Scientist: The target is the PpiC domain of the foldase PrsA from Lactococcus lactis subsp. cremoris: QPKVTVQHILTSDEDTAKQVISDLAAGKDFAMLAKTDSIDTATKDNGGKISFELNNKTLDATFKDAAYKLKNGDYTQTPVKVTDGYEVIKMIN

The starting binder is a nanobody: QLQLVESGGGLVQAGGSMRLSCAASRNIEAYTMGWHRQAPGKQRELVAKIVGTVTKYADSVKGRFTISRDNTKNTVYLQMNSLKVEDTAVYYCAASRSLFNQTYWGQGTQVTVSS

Backbone model:
């Protein structure tokens, strides 16, 4: 099965996610922002990386929809609301 | 498989305090941990959850209940202060991954608050 790899940053509030997006636009490194700003302890120290199979059925649908709209290297321009907060997502491949 | 076992429930007088524990069968650092409760005749409701270090509470328990976790012991706690008769319920520990639609549940522990 083909796999999708993204980097993501989960924040507890929308304003923090907006600041992450602004920092990315200013050229800051996604992996460093994940380490400092993400509340997802599973991925924050590994650049925010998560991989999942294209046909994955357990991943949050809003997250997947936002990720699938991205070209490789692009990141979400507005926070993505998920169950535990707000996501910023960058497509890797 | 992640297994969760609650303990610490029982009978307590209104105004009293009680601490619930939830022992996990493996490391819980990557999980969102939470406590839910179900009173007789009511739907199960979220009481508290902890995502990383960020906590969230139901309005009915804010200021009275505190969720915490000790990752070195694979244990989650719910400190319940200023208990009310309305807090009487079976309390369930829950674990999930933030982006995944899979929740592991304990079997529950009864908390009974008497006046």
């Amino acid at each position: 099965q083909p796999k999708v790899t993204v980097q993501h940053i989960l924040t507890s509030d929308e304003d923090t996610a907006k600041q992450v997006i602004s920092d990315l636009a200013a050229g800051k490194d996604f992996a460093m922002l994940a380490k400092t700003d993400s509340i997802d302890t599973a991925t924050k120290d590994n650049g925010g990386k998560i991989s999942f199979e294209l046909n994955n059925k357990t991943l949050d649908a809003t997250f997947k929809d936002a990720a699938y709209k991205l070209k490789n290297g692009d990141y979400t321009q507005t926070p993505v609301k998920v169950t535990d907060g707000y996501e910023v997502i960058k497509m890797i491949n | 498989q992640l297994q969760l076992v609650e303990s610490g429930g029982g009978l307590v007088q209104a105004g009293g305090s009680m601490r619930l524990s939830c022992a996990a069968s493996r490391n819980i650092e990557a999980y969102t941990m939470g406590w839910h409760r179900q009173a007789p005749g009511k739907q199960r409701e979220l009481v508290a959850k902890i995502v990383g270090t960020v906590t969230k509470y139901a309005d009915s328990v804010k200021g009275r209940f505190t969720i915490s976790r000790d990752n070195t012991k694979n244990t989650v706690y719910l400190q319940m202060n200023s208990l009310k008769v309305e807090d009487t319920a079976v309390y369930y520990c829950a674990a999930s991954r933030s982006l995944f639609n899979q929740t592991y549940w304990g079997q529950g522990t009864q908390v009974t608050v008497s006046s």

With residues numbered sequentially along each chain, how does it sit?

Colleague: The structures and binding effects are all computed, not measured, and may be mistaken. In CDR1, binder E29 makes a backbone hydrogen bond to target T41, and A30 rests against target A42. In CDR2, V51 and V54 meet target I39. Target D84 draws on all three loops, through hydrogen bonds from binder T32 and S98 and a salt bridge with K49. In CDR3, L99 nestles among target H8, L59, F63 and E87, with binder F100 alongside, while the backbones of L99 and N101 pair with those of target D60 and T58.

Scientist: Tell me plainly whether V51I helps or harms binding.

Colleague: Neither, really, in the prediction. Isoleucine touches target I39 and D84 just as valine does. Elsewhere, new hydrogen bonds appear and binder F100 leaves target T58, with no clear net benefit. The starting design remains the incumbent.

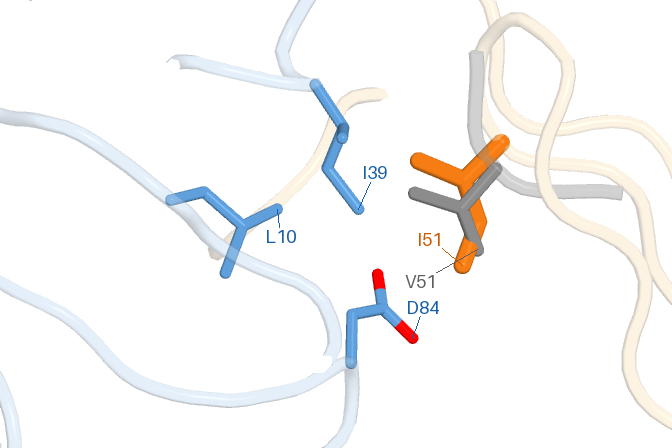
V51I is shown beside target L10, I39 and D84, with the old side chain gray, the new one orange and target residues blue. Only one of the repeated predictions is pictured each time, with dashes for its possible hydrogen bonds; a bond that most other predictions lack is treated as absent in the text.

Scientist: Is A30H a gain-of-affinity change?

Colleague: Yes, predicted affinity improves. Alanine only touches target A42, whereas histidine lies against both T41 and A42 and hydrogen-bonds to them. Its polar ring seems to suit this loop's available backbone groups, outweighing the loss of binder E29's bond to target T41 and L99's contact with target L59. This design becomes the incumbent.

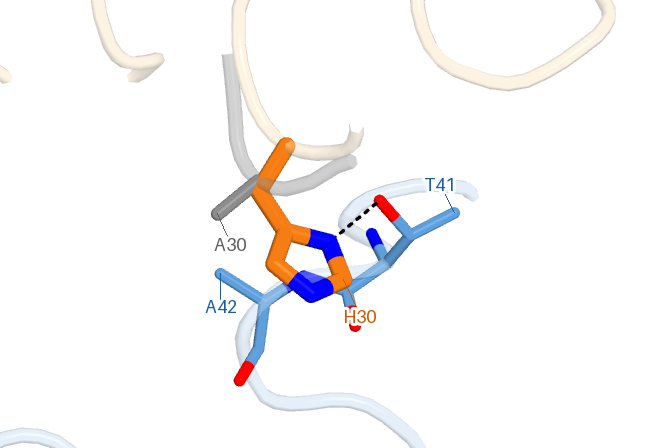
A30H is shown with target T41 and A42.

Scientist: Explain what S98P does on top of that.

Colleague: It enhances modelled binding. Serine's hydrogen bond to target D84 gives way to a proline ring resting on target L10 and D40. Binder T32 also settles against target D84, and N101 bonds to the backbone of target K57. Proline may both fill the space and stiffen CDR3. The incumbent is now A30H+S98P.

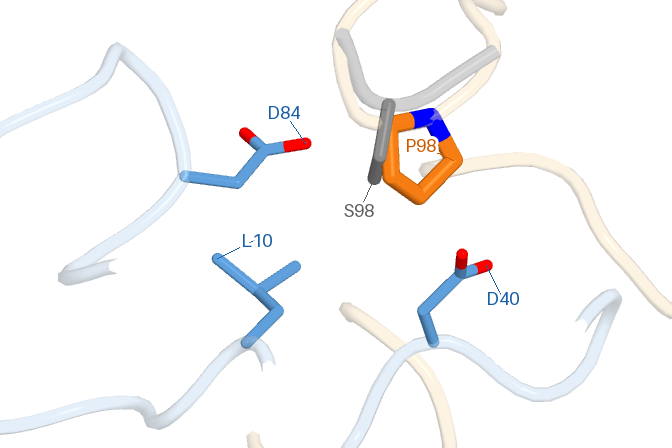
S98P is shown with target L10, D40 and D84.

Scientist: Is binding lower or higher after V54L?

Colleague: Lower, by prediction, so valine stays. In the incumbent it touches target S12, and leucine reaches I39 too, but binder V51 loses contact with target D84. The larger side chain may displace its neighbor.

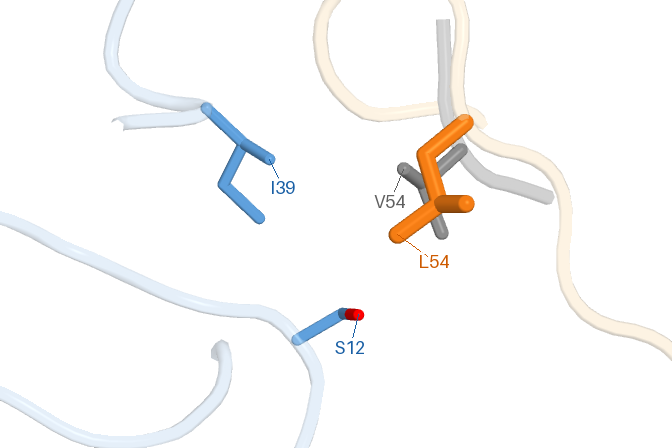
V54L is shown with target S12 and I39.

Scientist: Does G52R help or harm?

Colleague: It greatly harms predicted binding. Glycine only grazes target I39 and T41. Arginine lies against both, but brings its positive charge near target K44, and repulsion plausibly outweighs the added contact.

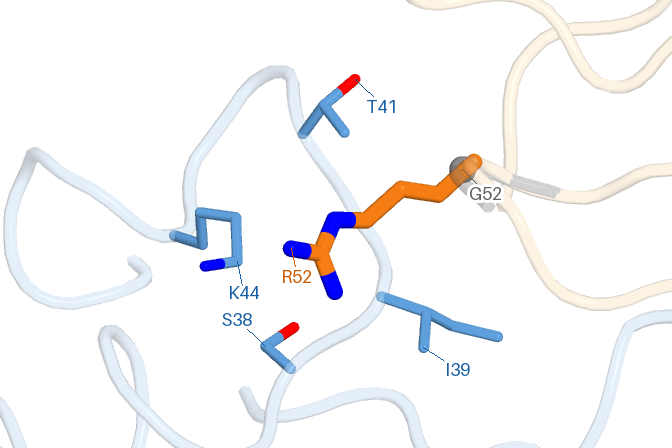
G52R is shown with target S38, I39, T41 and K44.

Scientist: Does P98L gain affinity?

Colleague: No, computed affinity drops steeply. Leucine keeps proline's contacts with target L10 and D40 and adds D84. However, binder T32 loses its hydrogen bond and packing with target D84, and K49 its bond to the backbone of target T83. The bulk probably disturbs this polar network.

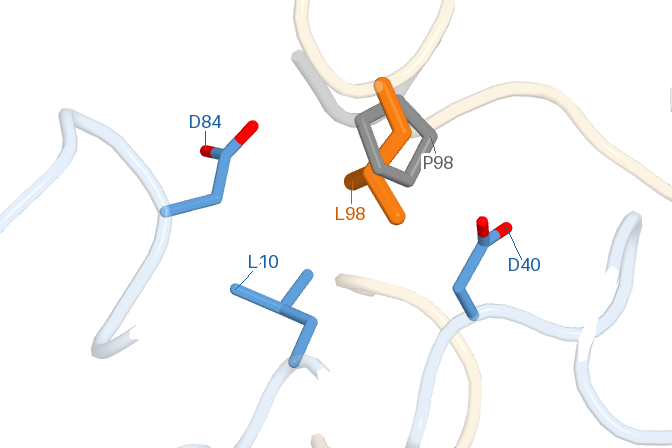
P98L is shown with target L10, D40 and D84.

Scientist: What does L99H do to binding?

Colleague: It is predicted to impair it severely. Histidine keeps the backbone bond to target D60 and contacts with H8 and F63, trading target E87 for I50 and L59. Those contacts alone don't explain the drop, though a flat, polar ring may suit this largely hydrophobic pocket less than leucine does.

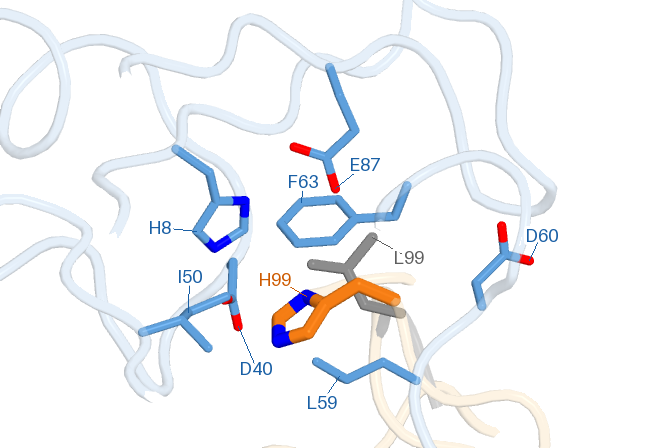
L99H is shown with target H8, I50, L59, D60, F63 and E87.

Scientist: And after L99K, is binding lower or higher?

Colleague: Much lower, as modelled. Leucine sits against target H8, F63 and E87, but the lysine design has no reliable placement. Burying a charge there is a likely cost.

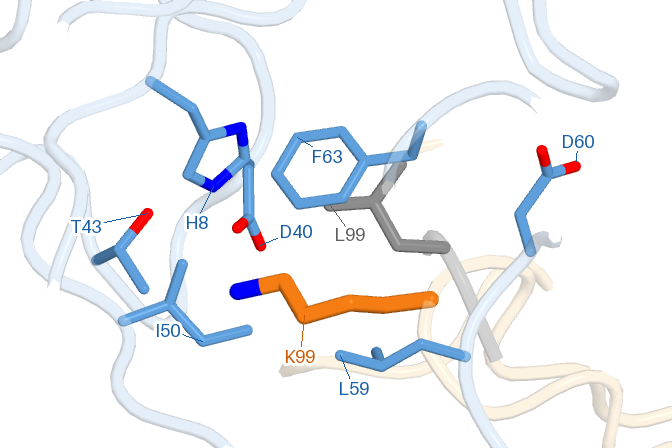
L99K is laid onto the earlier design's pose, near target H8, I50, L59, D60 and F63.

Scientist: Tell me whether H30G helps or harms.

Colleague: It harms expected binding badly. Histidine's hydrogen bonds to target T41 and A42 vanish, and glycine hardly reaches either. Binder N101 also loses its bond to target K57. The ring appears to anchor CDR1.

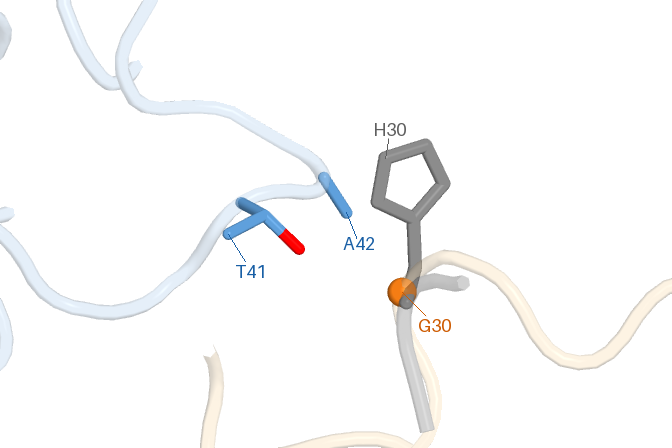
H30G is shown with target T41 and A42.

Scientist: Is P98R a gain-of-affinity change?

Colleague: No, predicted affinity falls sharply, and no dependable bound arrangement emerges. The spot proline occupies against target L10 and D40 may be too tight for arginine, despite the acidic residues nearby.

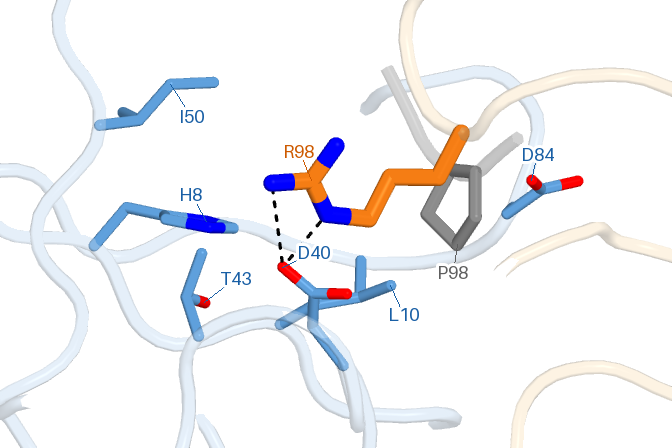
P98R is shown with target H8, L10, D40, T43, I50 and D84.

Scientist: Explain the effect of V51R.

Colleague: It strongly impairs computed binding and leaves the binder's position uncertain. Valine fits against target I39 and D84. Arginine could in principle pair with that aspartate, but is probably too long and polar for the space.

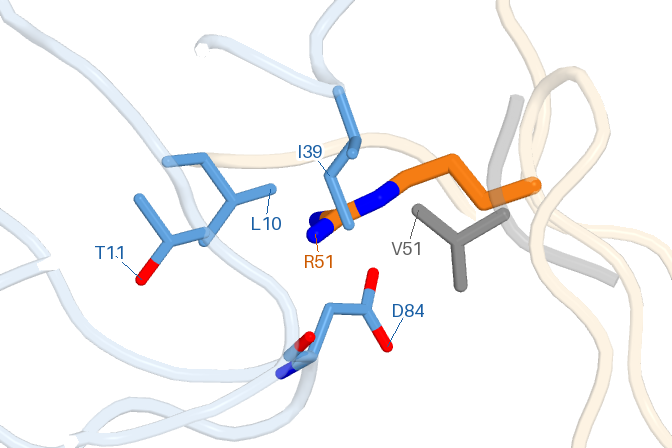
V51R is laid onto the earlier design's pose, near target L10, T11, I39 and D84.

Scientist: Is binding lower or higher with H30D?

Colleague: Far lower, in the prediction. Aspartate still hydrogen-bonds to target T41 and touches A42, but lacks histidine's bonds to their backbones and its packing against T41. That fits the chemistry, since a carboxylate cannot donate a hydrogen bond to a backbone carbonyl.

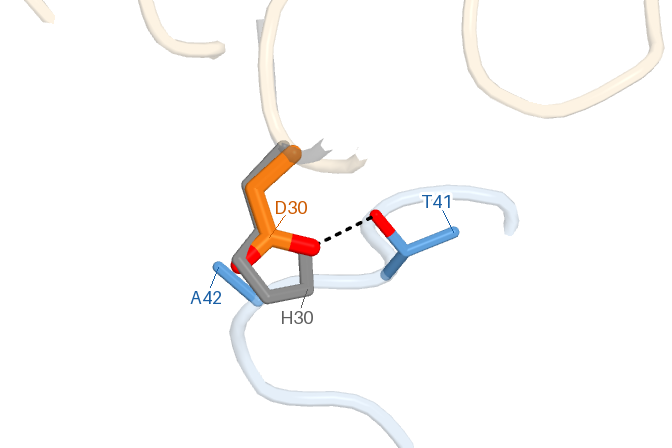
H30D is shown with target T41 and A42.

Scientist: Does N101I help or harm?

Colleague: It helps predicted binding. Isoleucine keeps the backbone pairing and packing with target T58, while giving up asparagine's bond to target K57. No new contact explains the gain; perhaps a branched, nonpolar side chain covers the threonine better or favors an extended backbone. The incumbent becomes A30H+S98P+N101I.

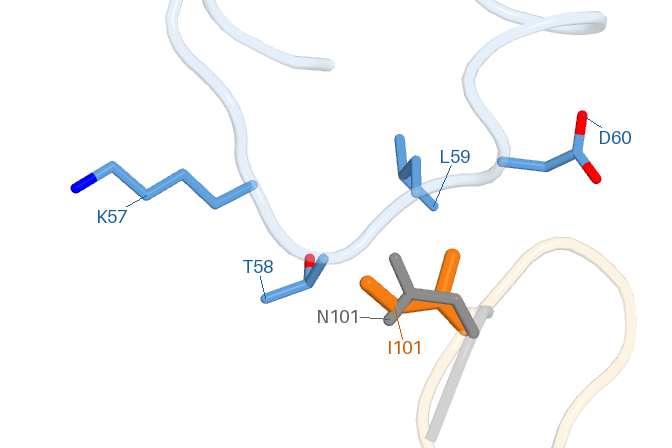
N101I is shown with target K57, T58, L59 and D60.

Scientist: Does V51G gain affinity?

Colleague: No, modelled affinity is greatly reduced, and the binder cannot be placed with confidence. Removing the side chain that meets target I39 and D84 presumably leaves a gap and loosens CDR2.

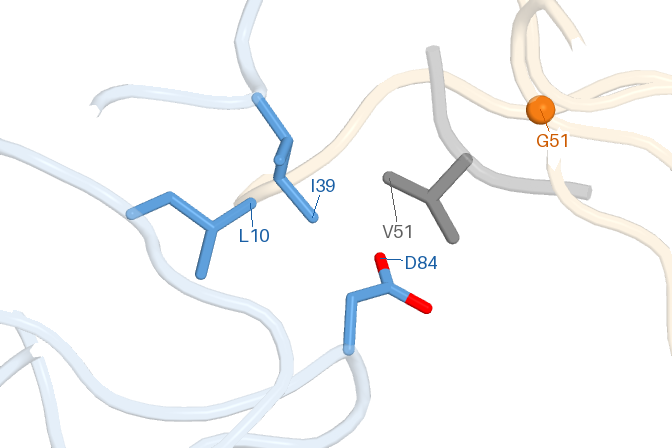
V51G is shown with target L10, I39 and D84.

Scientist: What does E29Q do?

Colleague: It leaves predicted binding essentially unchanged, so the incumbent stands. Glutamate and glutamine both merely brush target T41, which suggests the charge matters little here.

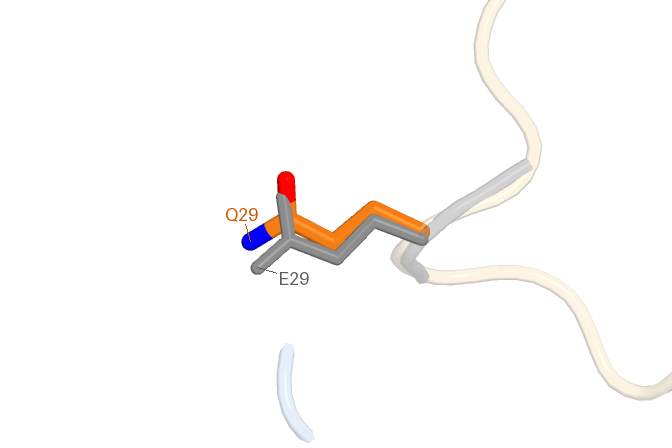
E29Q is shown, with no target residue close enough to be drawn.

Scientist: Is binding lower or higher after F100T?

Colleague: Lower, as computed. Phenylalanine lies across target T58 and L59, while threonine only skims them and D60. It seems too small to cover that loop.

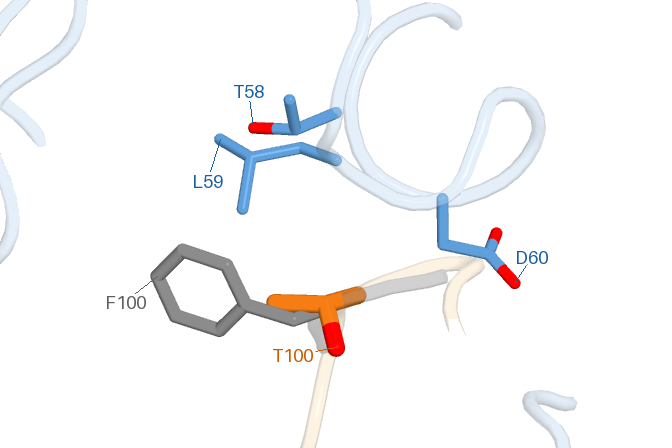
F100T is shown with target T58, L59 and D60.

Scientist: Tell me plainly whether T32Y helps or harms.

Colleague: It harms predicted binding severely, leaving no trustworthy picture of the complex. Threonine sits against target D84 and hydrogen-bonds to it. Tyrosine also has a hydroxyl, but on a large ring that probably cannot fit.

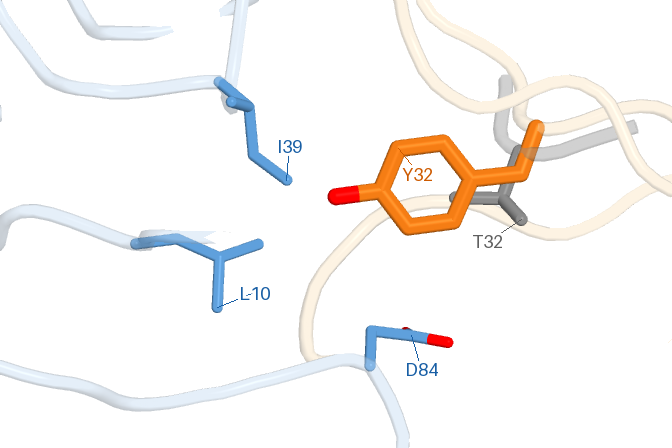
T32Y is shown with target L10, I39 and D84.

Scientist: Which design ranks highest overall?

Colleague: A30H+S98P+N101I, which has a confidently modelled interface and is predicted to bind far better than the start. Its sequence is: QLQLVESGGGLVQAGGSMRLSCAASRNIEHYTMGWHRQAPGKQRELVAKIVGTVTKYADSVKGRFTISRDNTKNTVYLQMNSLKVEDTAVYYCAASRPLFIQTYWGQGTQVTVSS

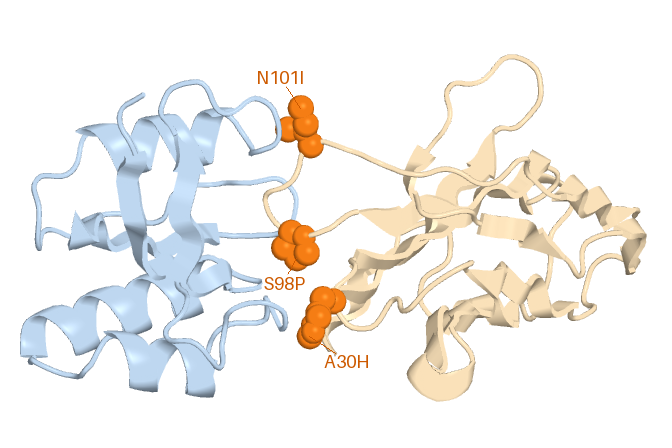
The whole complex is shown with the target pale blue, the binder pale orange and the side chains changed by A30H+S98P+N101I as orange spheres.

Scientist: So what does this target want from a binder?

Colleague: The predictions favor a closely fitting, nonpolar CDR3: proline at 98 against target L10 and D40, leucine at 99 in the pocket by target H8 and F63, and phenylalanine at 100 and isoleucine at 101 along target T58, with backbone bonds to target T58 and D60. They also favor histidine at 30, bonding to the target's T41 and A42 loop, and a compact hydrophobic residue, valine or isoleucine, at 51. Target D84 is best left with its small hydrogen-bonding partner, binder T32, and its salt bridge to K49, though that lysine is never varied.

The predictions argue against extra bulk at binder positions 32, 54 and 98, polar or charged replacements at 99, arginine at 51 or 52, aspartate at 30, and stripping down the side chains at 30, 51 or 100. Added contact seems to pay only when the side chain's size and chemistry suit its surroundings.